# Mutating a minibinder against a Pricia DUF1508 domain-containing protein

The binder covers a surface of strands and adjoining loops on its target, a DUF1508 domain-containing protein from Pricia. Nonpolar side chains lie among polar and charged ones across this patch.

Target sequence, possibly a single domain of the protein: MIKITQIDNGHQFEVQTQNGDTLLTSIAYMDKDKMDETIQNLLAVNANKNHFERRTNTEGKFIFSLKDDSGSTIGHSELYDSEAGMENGIKNLGKNLS

Starting minibinder, 68 residues long: GLSPRERREADFHYRFYARAYRRTVRRSRSPRTRARALEKKELLLDFALENPAMLEYARRRLREFAAQ

Here is the predicted structure of the unmutated complex.
């Protein structure tokens, strides 16, 4: 499920589960058309490989970011307590983009 | 220093995430909840602004906003 937020002239989307849990939070977009195009590409690219970047923060929590074909960041996940939780989040993101 | 275009882009992200932060913490007095909310917005800045000078500028502005 895609949830869109607008604050002034800025736009952001989130990918959520049916329960409202956030799987991905996008960067802010000044251009709504660019955001809409990004969403459409995500929905169309489920069969294509998305570029995931996996990190840890300074507290040892796990997070992933999603990048487009040009290497630009689309958004990032929530913080996970474990690598297994993060990998499950990636799997769930794919399920919720179809 | 930042170019005018770089400053405008950094300001756009700072302002959006500062307002999103305020919405998140509006009803919470918990220092831990506020710190976690700020960390999430700083992550969005980090992912949105790859230019280090722009990121440093926007992060400083966001931290100043959150400290009010």
């Amino acid at each position: 499920m895609i949830k869109i937020t607008q604050i002034d002239n800025g736009h952001q989307f989130e990918v959520q589960t049916q329960n409202g849990d956030t799987l991905l939070t996008s960067i802010a977009y000044m251009d709504k058309d660019k955001m809409d195009e990004t969403i459409q590409n995500l929905l169309a690219v489920n069969a294509n490989k998305n570029h995931f970047e996996r990190r840890t923060n300074t507290e040892g929590k796990f997070i992933f970011s999603l990048k487009d074909d040009s290497g630009s960041t689309i958004g990032h996940s929530e913080l996970y307590d474990s690598e297994a939780g993060m990998e499950n989040g990636i799997k769930n993101l794919g399920k919720n983009l179809s | 220093g930042l170019s005018p275009r770089e400053r405008r882009e950094a300001d756009f992200h700072y302002r959006f995430y500062a307002r999103a932060y305020r919405r998140t913490v509006r009803r919470s007095r918990s220092p831990r909840t506020r710190a976690r909310a700020l960390e999430k917005k700083e992550l969005l800045l980090d992912f949105a602004l790859e230019n280090p000078a722009m990121l440093e500028y926007a992060r400083r502005r966001l931290r100043e906003f959150a400290a009010q």

The binder's first helix lies against target residues I7 to Q12 and the target loop from A28 to M30. Its second helix reaches target residues including I27, R55, S65 and H76.

Every structure and outcome here reflects how a prediction model sees the interface, and none comes from an experiment. Each candidate is made from, and compared with, the best design so far, called the template.

## L44A+E50D

What happens when L44A+E50D shortens two binder side chains? The candidate ranks higher than the starting design and becomes the template.

In the second helix, L44 rests against target I27 and H76, whereas alanine only grazes H76. Binder loop position 50 has no steady contact before or after. Nearby, the binder's F47 gains contact with target I63 and trades packing on target T73 for a backbone hydrogen bond. Less bulk at 44 may let the helix settle differently, though neither mutation can be credited alone.

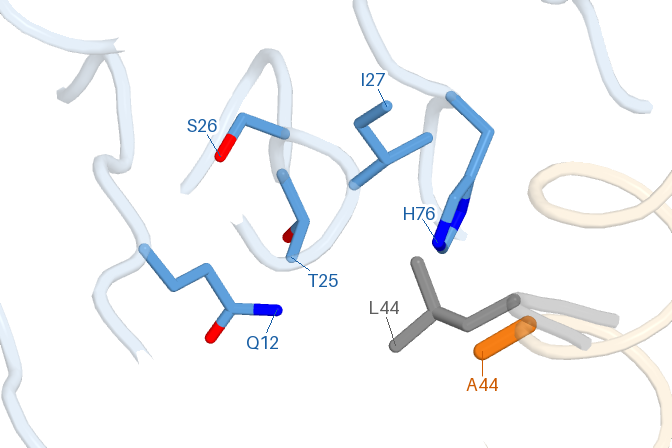
L44A near target Q12, T25, S26, I27 and H76, with the old side chain gray, the new one orange and target residues blue. Each close-up shows one of several predicted models, with close polar atoms joined by dashes; the text goes by what most predictions agree on, which may be fewer bonds.

## F12P+L43K

How does F12P+L43K, with a mutation in each helix, fare? It is a far poorer predicted binder than the template.

The binder's F12 normally nestles among target G10, A28, Y29 and M30, while its L43 brushes target I63 and L79. The candidate cannot be placed on the target with confidence, so its contacts are unknown. Proline removes the ring and tends to disrupt helices, but the new lysine charge could also contribute.

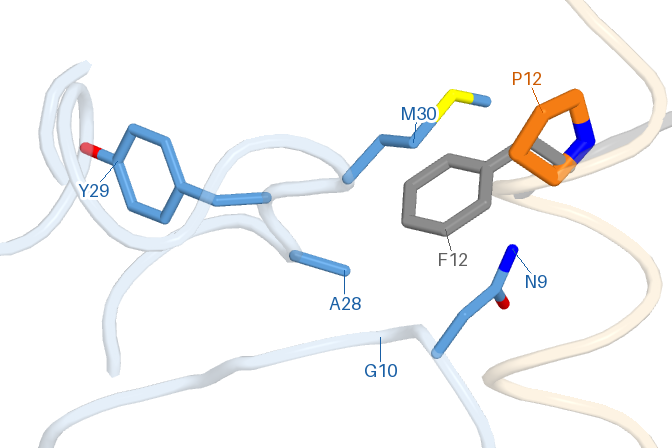
F12P laid onto the template's pose, beside target N9, G10, A28, Y29 and M30.

## F12I

What does F12I do on its own? This candidate scores far below the template.

Isoleucine keeps contact with target G10 but loses the target's A28, Y29 and M30. The pose shifts, and the binder's R15 replaces its R19 in a salt bridge to target D8. Being nonpolar is apparently insufficient here: the broad phenylalanine ring probably spans the loop as a shorter, branched side chain cannot.

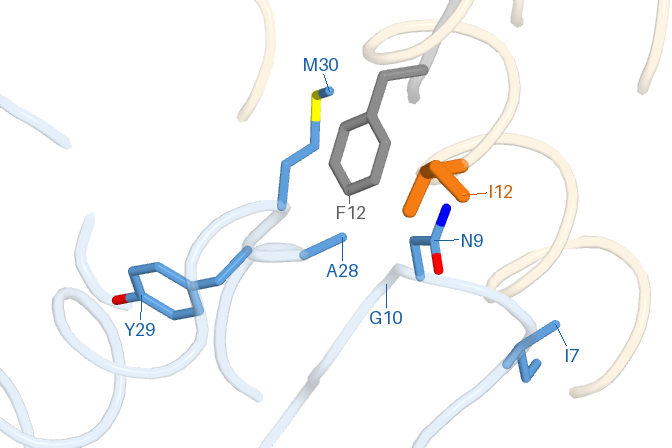
F12I with target G10, A28, Y29 and M30 among its neighbours.

## F47H

Where does F47H, an exchange of rings in the second helix, rank? It ranks lower than the template.

Phenylalanine lies against target R55, I63, S65 and H76. Histidine retains I63 and H76 and hydrogen-bonds to R55, but loses S65 and the backbone hydrogen bond to target T73. A smaller, more polar ring seems to fill this site less well, despite its new bond.

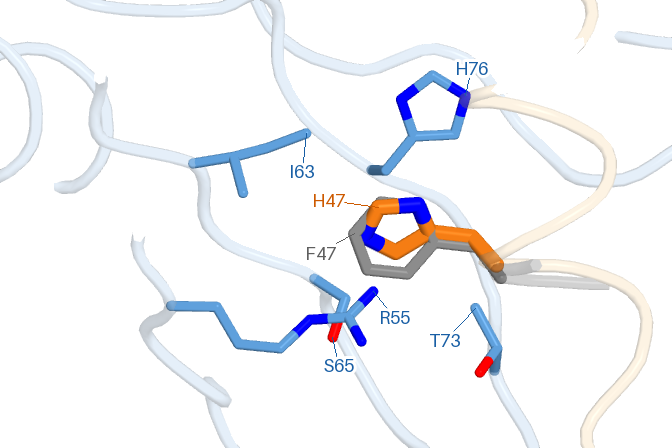
F47H among target R55, I63, S65, T73 and H76.

## Y17W

How does Y17W, which enlarges a ring in the first helix, affect the design? The candidate is predicted to bind better, and W17 joins the template.

Tyrosine only skims target Q12, S26, I27 and A28, while tryptophan packs against Q12. Its larger face plausibly closes a gap over the target strand, since even a polar residue like glutamine offers surface to rest on.

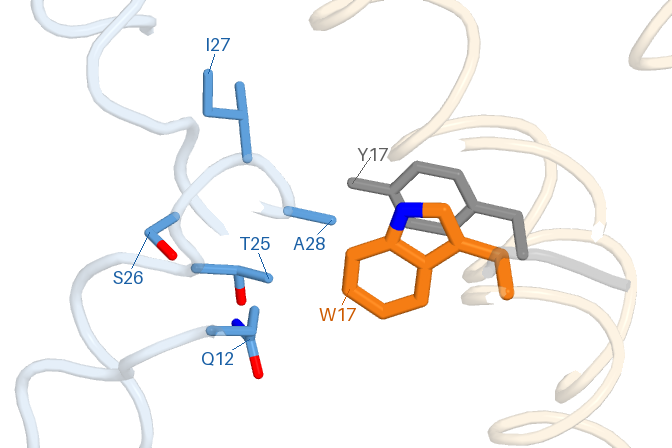
Y17W beside target Q12 and T25 to A28.

## F47W

What comes of placing tryptophan in the second helix with F47W? The candidate ranks far worse than the template.

The new ring still meets target R55, S65 and H76. It loses target I63, however, and packing replaces the backbone hydrogen bond to target T73. Tryptophan may be the wrong shape to sit where phenylalanine does.

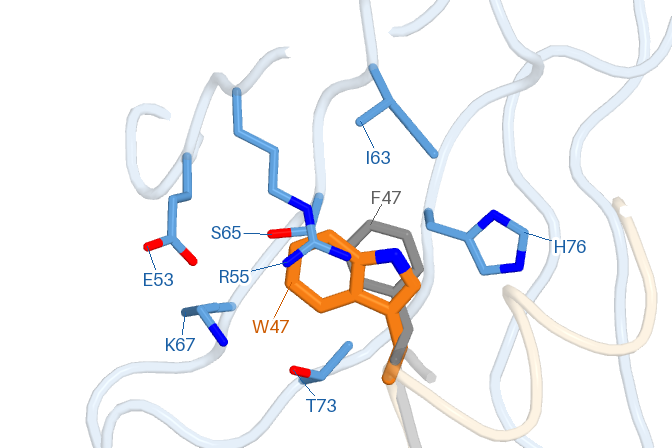
F47W surrounded by target residues including R55, I63, S65, T73 and H76.

## L43V

Does trimming the second helix with L43V change the prediction? It scores about level with the template, which keeps leucine.

In the current template, L43 touches target I63 and H76, whereas valine reaches only H76. Elsewhere, the binder's E39 and F47 gain packing on target L79 and T73 respectively, and its A48 leaves target I27. These gains and losses may offset each other.

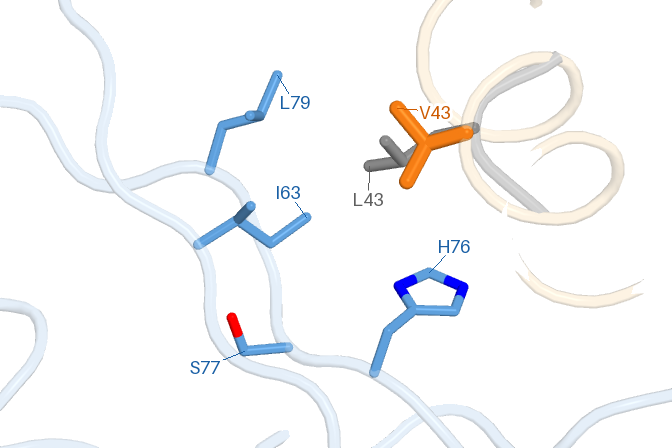
L43V near target I63, H76, S77 and L79.

## F16H+F47V

What follows when F16H+F47V replaces a phenylalanine in each helix? The candidate is predicted to bind far worse.

Histidine at 16 preserves contact with target I7, G10 and A28, and hydrogen-bonds to target Q12 instead of packing on it. Valine at 47 contacts target T73 and H76 but loses R55, I63 and S65. That lost coverage is a likely cause, although the two mutations cannot be separated.

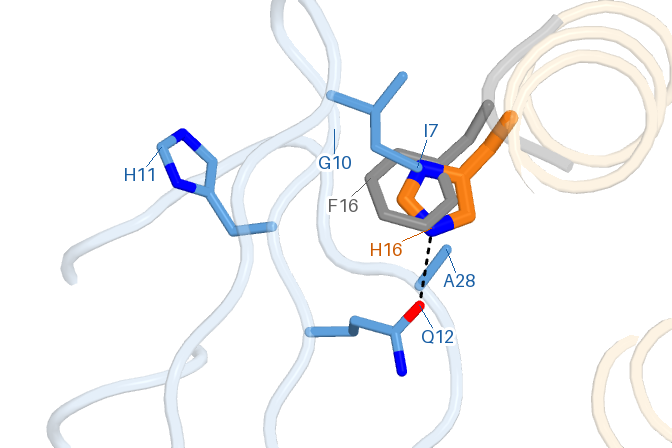
F16H against target I7, G10, H11, Q12 and A28.

## F12R+W17Y

How does F12R+W17Y in the first helix compare? It ranks far lower than the template.

Arginine at 12 touches only target M30, giving up G10, A28 and Y29. Tyrosine at 17 trades packing on target Q12 for contact with target A28, including a hydrogen bond to its backbone. Both mutations may cost something, since one removes the ring that covers the loop and the other undoes an earlier gain.

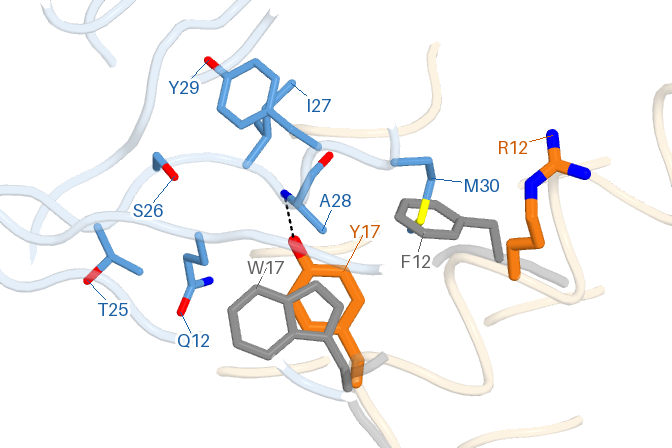
F12R+W17Y alongside target Q12 and T25 to M30.

## K40E+F47M

What is the effect of K40E+F47M in the second helix? The result is a much poorer predicted binder.

Reversing the charge at 40 removes a salt bridge to target E78, and the glutamate rests on target L79. Methionine at 47 keeps most of the ring's contacts but loses target R55, whose flat charged group may prefer an aromatic neighbour. The binder's W17 also leaves target Q12. Either mutation, or both, could be responsible.

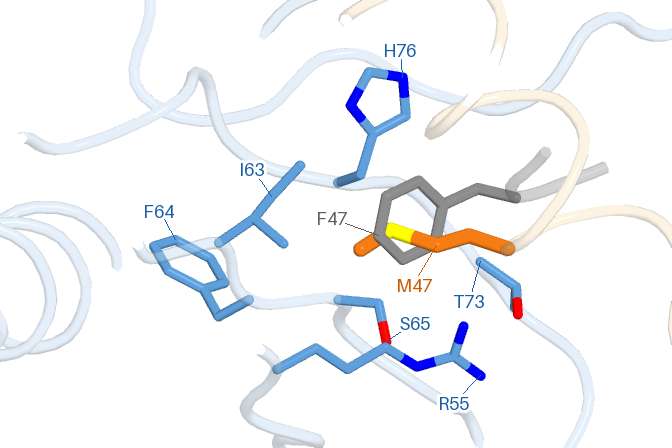
F47M with target R55, I63, F64, S65, T73 and H76.

## A48M

How does the longer side chain of A48M fare in the second helix? The candidate scores far below the template.

Both alanine and methionine contact target I27, while target A28 exchanges the binder's H13 for its W17. These contacts do not explain so large a drop. One possibility is that methionine crowds a spot where the helix passes close to the target.

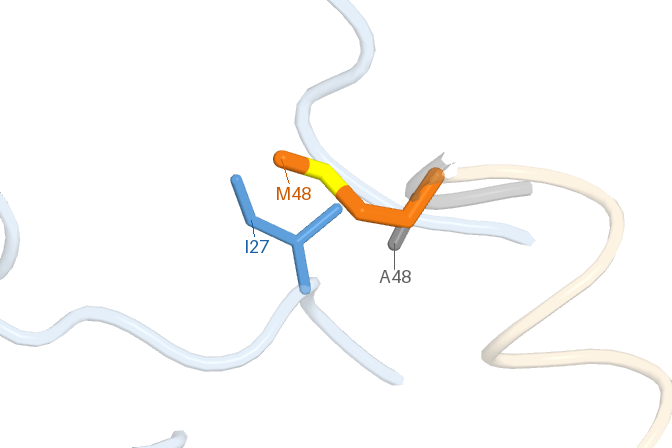
A48M next to target I27.

## K40R

Does K40R, a swap between positive residues, make a difference? It ranks about the same as the template, so lysine stays.

Either side chain forms a salt bridge from the second helix to target E78. This acidic loop residue seems to accept both shapes of positive partner.

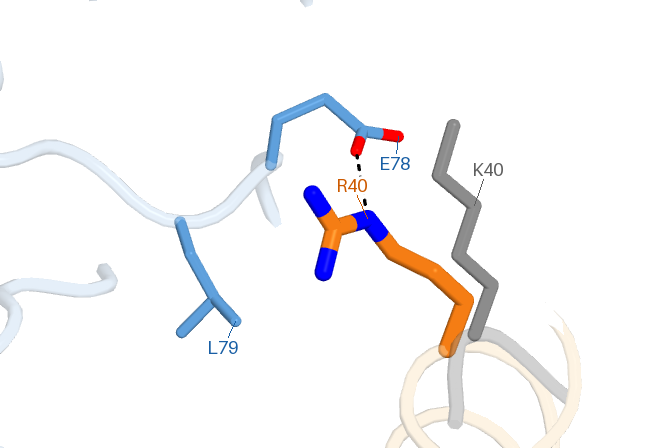
K40R near target E78 and L79.

## A44G

What happens when A44G removes a methyl group from the second helix? The candidate is a better predicted binder and takes over as the template.

Glycine, like alanine, makes only glancing contact with target H76. The binder's E39 gains packing on target L79, while its D46 loses a salt bridge to target R55. The contacts offer no clear explanation. Glycine usually costs helix stability, so perhaps the extra clearance matters more here.

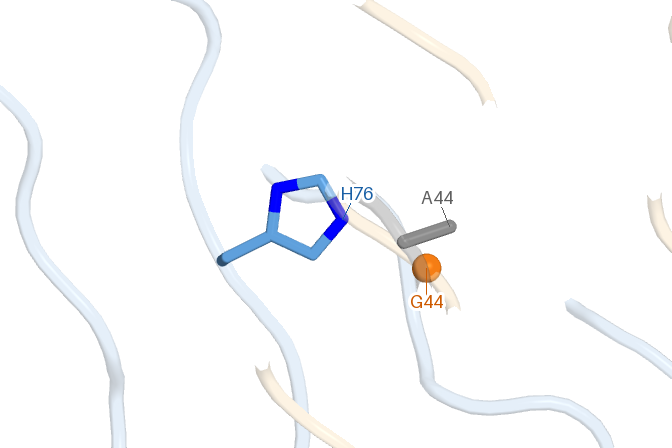
A44G beside target H76.

## R19E

How does the first helix respond to the charge reversal R19E? The candidate is predicted to bind about as well as the template, which retains arginine.

R19 lies against target I7 and D8 and forms a salt bridge with D8. Glutamate keeps only the I7 contact. The bridge seems to contribute little, as is common for charge pairs exposed to water.

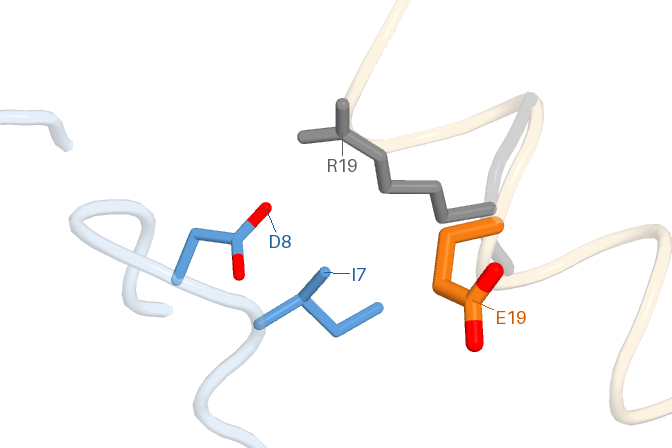
R19E with target I7 and D8.

## R23I

Where does R23I, a nonpolar substitution further along the first helix, place the design? It ranks roughly level with the template and is not carried forward.

Arginine and isoleucine both lean on target I7. The hydrocarbon part of either side chain probably suffices for that contact.

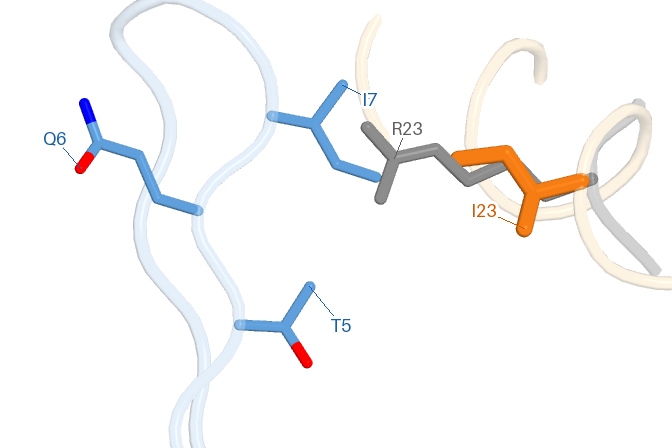
R23I near target T5, Q6 and I7.

## R19K

What does R19K do, keeping the positive charge at 19? The candidate scores about the same, leaving the template unchanged.

Lysine reproduces arginine's packing on target I7 and D8 and its salt bridge to D8. Together with R19E, this suggests a tolerant position where charge matters little.

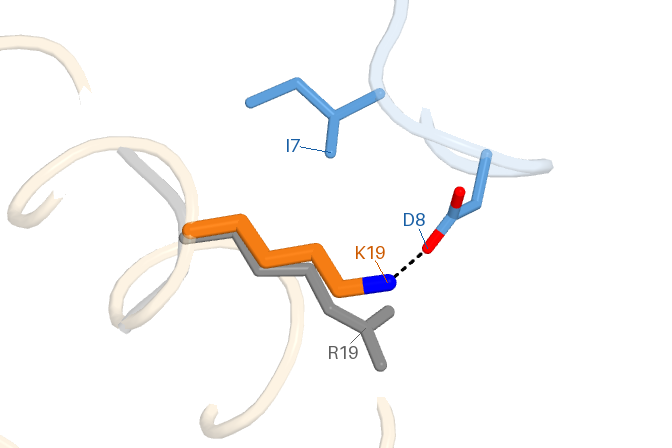
R19K beside target I7 and D8.

## The design with L44G+E50D+Y17W

The best design overall is the template produced by A44G. It carries Y17W, L44G (by way of alanine) and E50D, ranks far higher than the starting design and has a confidently predicted interface.

Final sequence: GLSPRERREADFHYRFWARAYRRTVRRSRSPRTRARALEKKELGLDFALDNPAMLEYARRRLREFAAQ

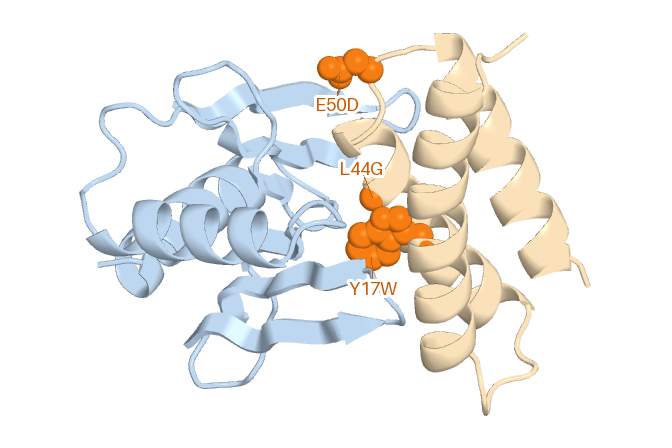
The whole final complex, with the target pale blue, the binder pale orange and side chains that differ from the start as orange spheres.

## What this target wants from a binder

The predictions favor a phenylalanine anchor on each helix. The binder's F12 covers target G10 and A28 to M30, and its F47 fits among target R55, I63, S65 and H76. Every candidate that replaces either ranks lower, with F12I, F47H and F47W giving the cleanest evidence. Tryptophan is preferred to tyrosine at binder position 17, against target Q12. The binder's F16 also sits in the interface, but is never mutated alone.

Small side chains are favored where the second helix passes target H76 and I27: glycine at 44 and alanine at 48. Binder positions 19, 23, 40 and 43 tolerate the single mutations tried, and the contribution of E50D remains unknown.

The predictions argue against adding bulk at 48, and against trading either anchor for a side chain of another shape, even one that stays nonpolar or adds a hydrogen bond.